User: A glutamate sits among leucines on one helix of my target, a resolvase/invertase-type recombinase catalytic domain-containing protein from Methylobacterium. What suits such a surface in a nanobody?

Target sequence: MSFIVTARHTARDVSFQRGSMLAALEQALTLVSSGMEGVLIRDSSGRSHTPAEFSRALLDARTGKETARPISRAA

Starting nanobody: QVQLAESGGGLVQPGGSLRLSCSASGGTSLIFFMGWYRQAPGKQRELVASISLVDPGYTNYADSVKGRFTISRDNVEKRVYLEMNNLKPEDTAVYYCNAGAVSADYWGQGTQVTVSS

Folding the sequences together gives this model.
Amino acid sequence: MSFIVTARHTARDVSFQRGSMLAALEQALTLVSSGMEGVLIRDSSGRSHTPAEFSRALLDARTGKETARPISRAA
Amino acid sequence: QVQLAESGGGLVQPGGSLRLSCSASGGTSLIFFMGWYRQAPGKQRELVASISLVDPGYTNYADSVKGRFTISRDNVEKRVYLEMNNLKPEDTAVYYCNAGAVSADYWGQGTQVTVSS
Repeated sequence: MSFIVTARHTARDVSFQRGSMLAALEQALTLVSSGMEGVLIRDSSGRSHTPAEFSRALLDARTGKETARPISRAA
Repeated sequence: QVQLAESGGGLVQPGGSLRLSCSASGGTSLIFFMGWYRQAPGKQRELVASISLVDPGYTNYADSVKGRFTISRDNVEKRVYLEMNNLKPEDTAVYYCNAGAVSADYWGQGTQVTVSS
């Protein structure tokens, strides 16, 4: 699995690659807490998610609830 | 290490109410949800309610408690509450606080809730 975590800072964009949904969420939340804006997580299909959307999908998976906006996990 | 502290359990009559509380401490910056599970004797542990710490309006409830239980969070601290109303004998169980972090799930020690005449 591969996820690209991106954010925008004043004069530059940053990008990180992570190999799991939990690692991607961790990076995304770290960027938010450091004051970065526009934090997005791009899944393997190229679809972008906000940290809130991403976290809802993870919570749904842990509780057995089906989500309307699944995150692509293709290897 | 995350440590969870639970309180608020006890003995109550059917139709009564209780409020459970759980606080997280010790390296809590990466917790993204908290919630409550319960386990009655001879049964599997089951979800009662959960709330996102990333999106506080996003909650999940077991069907058996919808409309009777409400999970909420403190705006300032990593603390959650479970308001339990119209309690029934089948709600009798040990209630466990749960917190989901990237590294692991964490569990409280459990607090007993007994609903009996």

Advisor: That neighborhood offers both a charge and greasy surface to cover. All structures and binding effects here are computed, not measured. Numbering is sequential along each chain, not an antibody scheme. Every edit is to the nanobody, and each variant is compared with the baseline, the best design so far.

User: What do V54→N and T59→L in CDR2 do?

Advisor: This variant is predicted to bind more weakly. V54 lies against target L29 and S55, while T59 only grazes target K65. The variant has no reliable pose, so its contacts are unknown. Polar asparagine may suit the leucine poorly, but the edits are not separated.

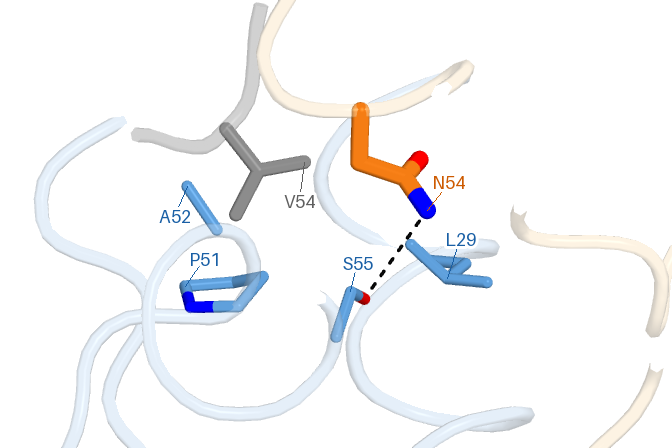
V54→N near target L29 and S55, with the old side chain gray, the new one orange and target residues blue. Here and below, any dashes link polar atoms that lie close in one sampled model; only those that persist from model to model count as bonds in the text.

User: And A104→G in CDR3?

Advisor: It is predicted to bind more tightly and becomes the baseline. Neither residue holds a steady target contact. Elsewhere, nanobody F33 gains packing on target S55 and L58, and nanobody S52 hydrogen-bonds to S55. Glycine's flexibility may let the loops settle differently.

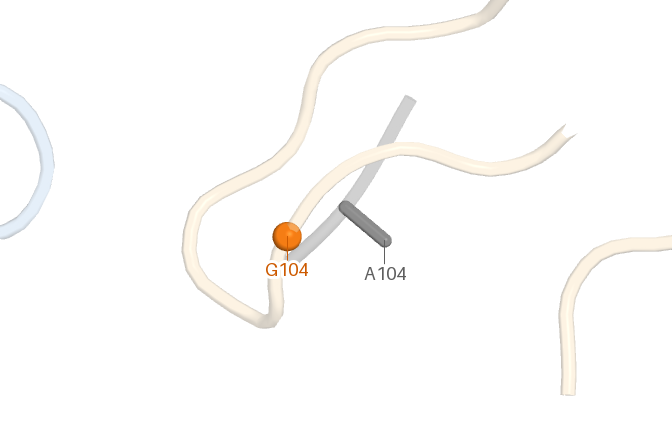
A104→G, with no target residue near enough to draw.

User: What about L30→R in CDR1, V54→I in CDR2 and G100→I in CDR3?

Advisor: Tighter binding is predicted, and all three carry forward. R30 keeps leucine's contact with target L29 and adds a salt bridge to E26. I54 retains target L29 and S55 and reaches L25. I100 covers target L22 and R62, where glycine hardly met R62. Charge pairing and added hydrophobic burial plausibly outweigh a few contacts lost elsewhere, though no edit can be credited alone.

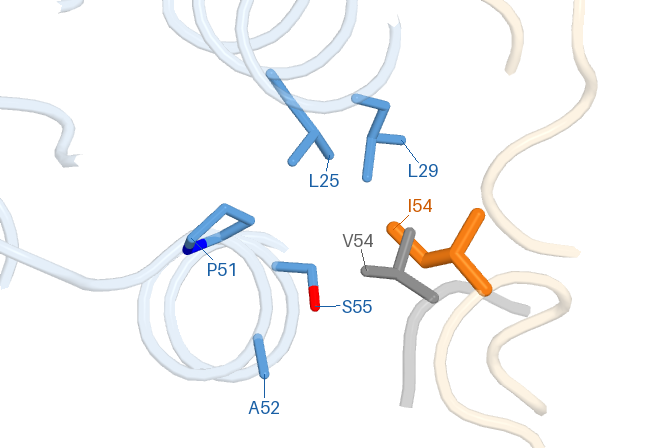
V54→I beside target L25, L29 and S55.

User: How does Y58→Q in CDR2 fare?

Advisor: Predicted binding is about the same, so Y58 stays. Tyrosine rests on target R56, L59 and D60 and hydrogen-bonds to D60. Glutamine instead hydrogen-bonds to target S55 and the backbone of A52 and R56. Nanobody D55 loses its salt bridge to R56, while nanobody T59 and N60 gain hydrogen bonds there. The exchanges apparently balance.

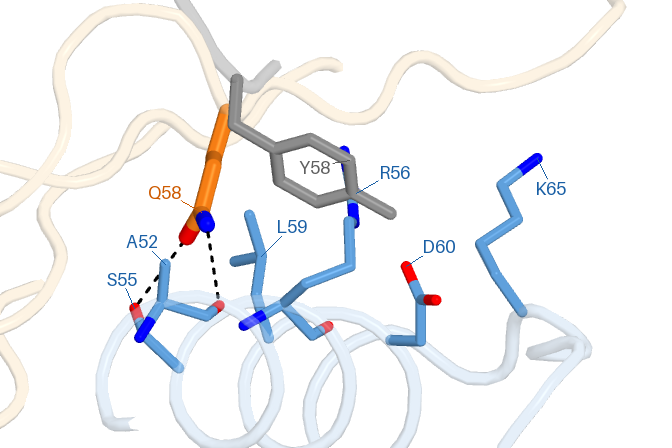
Y58→Q near target A52, S55, R56 and D60.

User: And F33→Q in CDR1?

Advisor: The variant is predicted to bind more weakly. Phenylalanine spans target S55, L58 and L59. Glutamine keeps only L59, adding a hydrogen bond to its backbone. That probably cannot replace a broad nonpolar ring over the leucines.

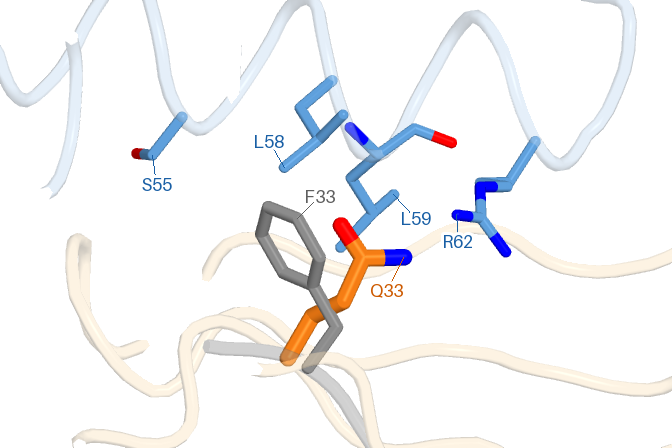
F33→Q beside target S55, L58 and L59.

User: What happens with R30→S, F33→S and I54→L?

Advisor: Predicted binding is far weaker. The pose shifts, and S30 gives up the salt bridge to target E26, merely brushing L29. S33 retains only target L59. L54 keeps target L29 but trades L25 and S55 for A52. Shrinking two contact residues likely hurts, though the blame cannot be divided.

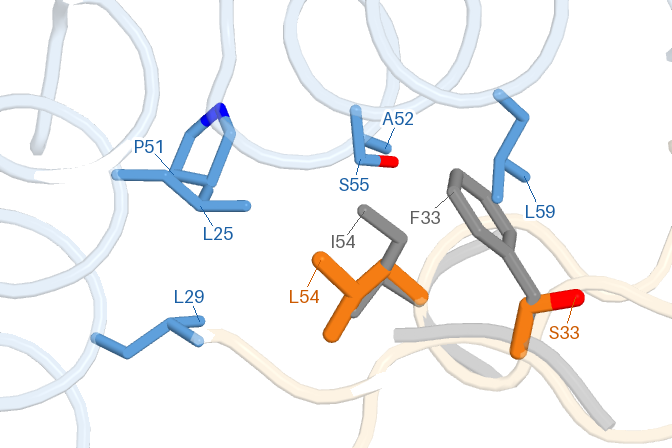
I54→L and F33→S near target L29, S55 and L59, with the old binder laid onto the new pose.

User: How about R30→Q, with S50→G and D55→N in CDR2?

Advisor: This one is predicted to bind far more weakly, and no dependable pose emerges. In the baseline, R30 pairs with target E26, D55 pairs with target R56, and S50 lightly touches target L59 and T63. Neutral amides cannot form either salt bridge, which may explain the drop.

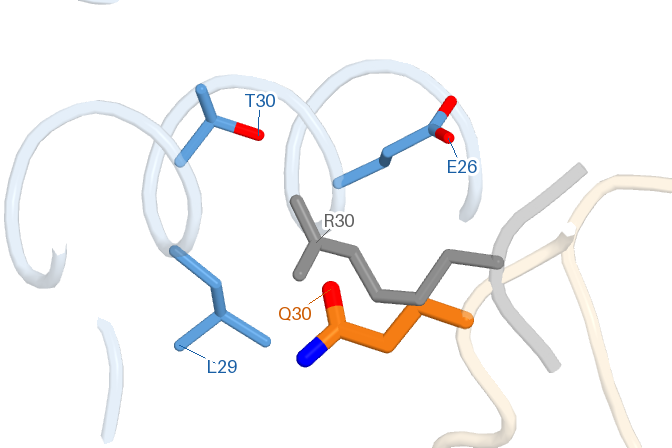
R30→Q near target E26, L29 and T30.

User: What of F32→T in CDR1, Y58→H in CDR2 and D105→L in CDR3?

Advisor: Predicted binding is essentially unchanged, and the baseline stands. The pose, however, is different. F32 covers target L22, L25, E26 and L29, whereas T32 meets S55 and L59. H58 leaves the target's R56–D60 stretch for L22 and a hydrogen bond to E26. L105 exchanges the salt bridge with target R62 for packing on target V32. This says little about these edits in the baseline pose.

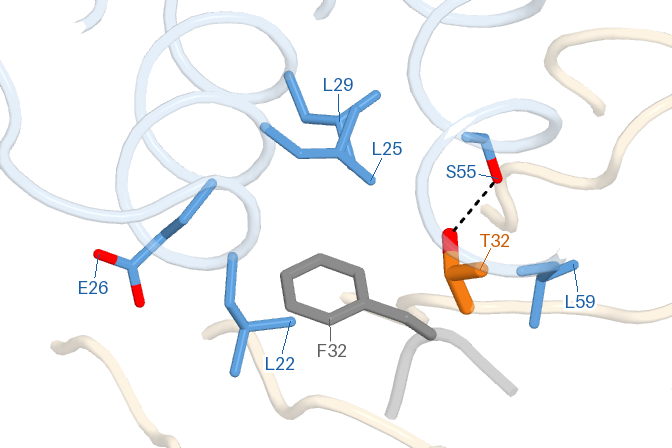
F32→T with target L22, L25, E26, L29, S55 and L59.

User: And F32→V with I54→F?

Advisor: The pair is predicted to bind more weakly. V32 keeps target L22 and L25 but loses E26 and L29. F54 holds only target L29, losing L25 and S55. Both stay hydrophobic, so size and shape seem to matter.

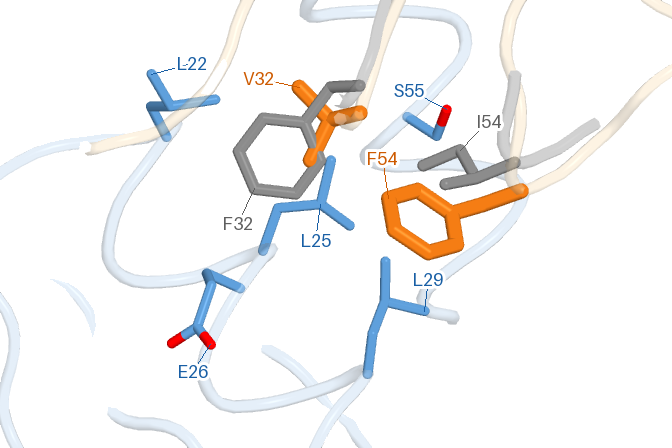
F32→V and I54→F beside target L22, L25 and L29.

User: What does I54→F do alone?

Advisor: Alone, it is also predicted to bind more weakly. The ring keeps target L29 but meets P51 and A52 instead of L25 and S55. Isoleucine's compact, branched shape probably fits better between the helices.

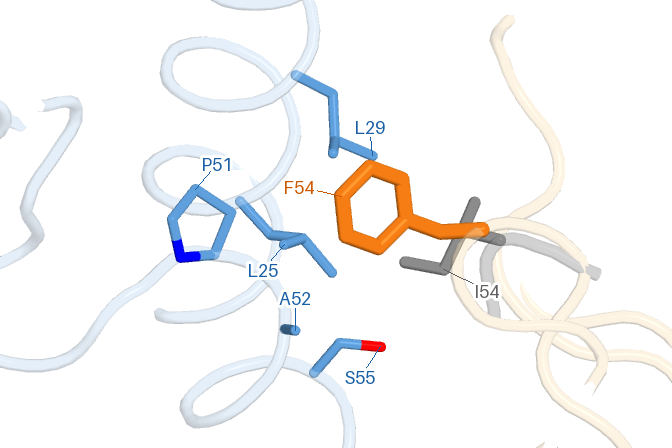
I54→F among target L25, L29, P51, A52 and S55.

User: How do R30→L and F32→D fare with I51→V in CDR2?

Advisor: Much weaker binding is predicted, with no trustworthy pose. I51 scarcely touches target L59, so the other edits are likelier causes. Leucine cannot form a salt bridge with target E26, and aspartate would put a negative charge beside that glutamate and the leucines F32 covers.

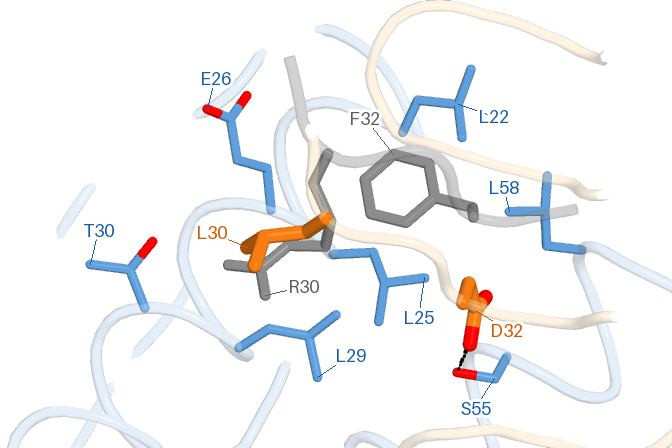
F32→D and R30→L near target L22, L25, E26 and L29.

User: What about S52→Y in CDR2?

Advisor: It is predicted to bind more weakly. Serine just grazes target L59, while tyrosine lies on target L29 in a different pose. The ring may be too bulky for the baseline arrangement.

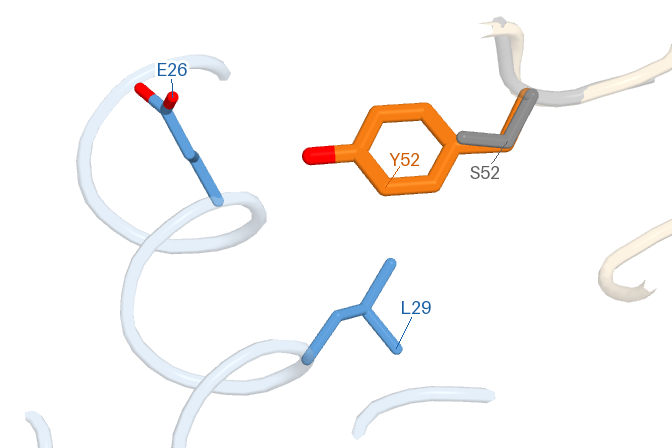
S52→Y near target E26 and L29, with the old binder laid onto the new pose.

User: And S52→N with A101→R in CDR3?

Advisor: This variant is predicted to bind more tightly and becomes the baseline. N52 replaces serine's faint contact with a hydrogen bond to target S55, and nanobody S50 gains packing on target L59. R101, like alanine, only skims target L22. The hydrogen bond is the more visible explanation, but neither edit is isolated.

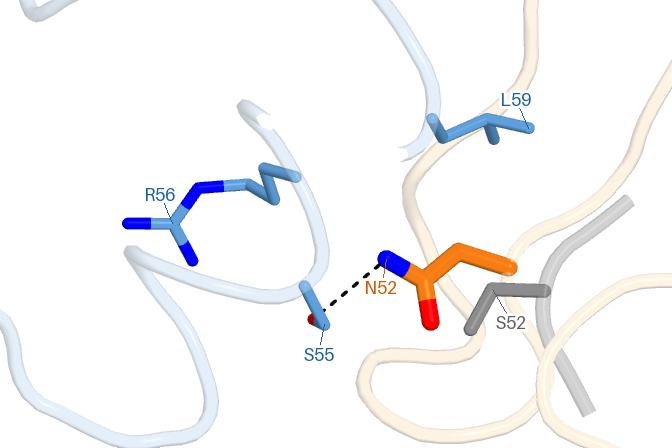
S52→N beside target S55, R56 and L59.

User: What follows from N52→T with V102→F in CDR3?

Advisor: It is predicted to bind far more weakly. T52 rests on target L59 without the hydrogen bond to S55, and nanobody D55 loses its salt bridge to target R56. F102 adds target L22 to valine's contact with E26. The lost polar pairings may matter, or the ring may fit poorly.

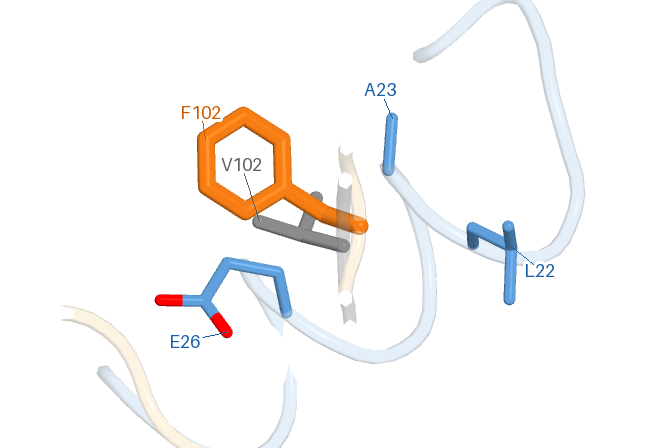
V102→F near target L22, A23 and E26.

User: How about Y58→R and V102→L?

Advisor: Predicted binding is much weaker, and the pose is too uncertain to read. Y58 lies along target R56, L59 and D60, and V102 against target E26. Arginine might pair with D60 but could be repelled by R56. Either edit could be responsible.

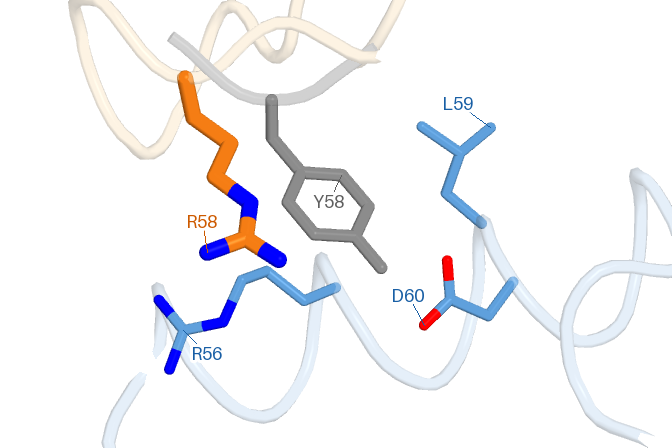
Y58→R near target R56, L59 and D60.

User: And R30→N?

Advisor: That edit is predicted to make the nanobody bind more weakly. Arginine forms a salt bridge with target E26, hydrogen-bonds to its backbone and lies against L29. Asparagine hardly reaches E26, suggesting that length and positive charge both help.

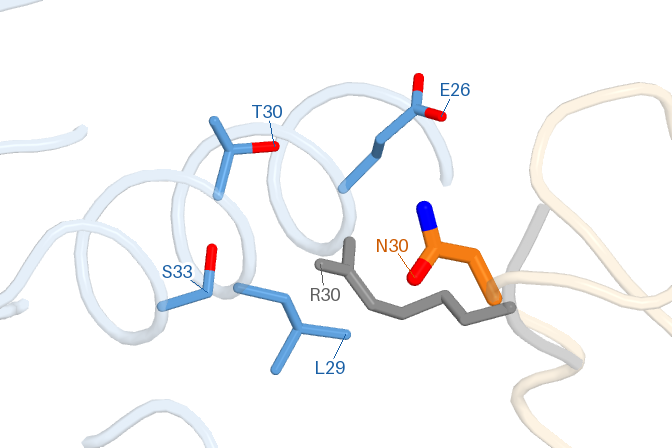
R30→N beside target E26, L29 and T30.

User: What do S50→G and V102→T do?

Advisor: Together they are predicted to bind far more weakly. Glycine loses serine's packing on target L59, while T102 keeps target E26 and adds L25. The pose shifts, breaking the salt bridge from nanobody R30 to E26 and trimming the contacts of nanobody F32 and F33. Which edit drives the shift is unclear.

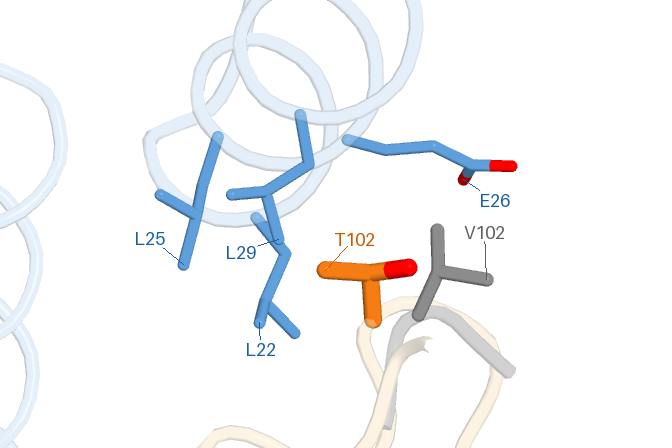
V102→T near target L22, L25 and E26, with the old binder laid onto the new pose.

User: Which design is best overall?

Advisor: The one carrying L30→R, S52→N, V54→I, G100→I, A101→R and A104→G. It is predicted to bind far more tightly than the start, with a confidently modelled interface.

Final nanobody: QVQLAESGGGLVQPGGSLRLSCSASGGTSRIFFMGWYRQAPGKQRELVASINLIDPGYTNYADSVKGRFTISRDNVEKRVYLEMNNLKPEDTAVYYCNAIRVSGDYWGQGTQVTVSS

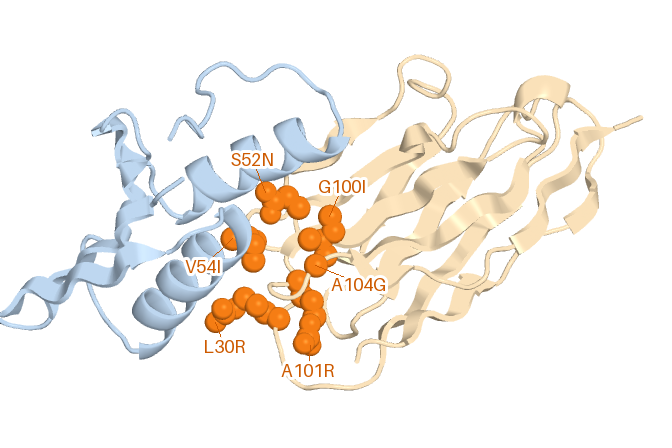
The final complex, target pale blue and binder pale orange, with side chains that differ from the start as orange spheres.

User: So what does this target want from a binder?

Advisor: The predictions favor hydrophobic cover for its helical leucines, bordered by matched charges. Nanobody F32 covers target L22, L25 and L29, F33 covers L58 and L59, and branched I54 fits against L29. Nanobody I100 adds packing on L22 and R62.

Around that core, a long, positive side chain at nanobody position 30 suits target E26, and N52 offers target S55 a hydrogen bond. Nanobody D55 and D105 pair with target R56 and R62, though their individual worth is untested. Position 58 accepts tyrosine or glutamine, and glycine is favored at 104, apparently indirectly.

The predictions argue against a ring at nanobody position 52 or 54, glutamine at 33 and a short, neutral residue at 30. Variants that remove S50 or replace V102 also fare poorly, but those edits only ever appear alongside others.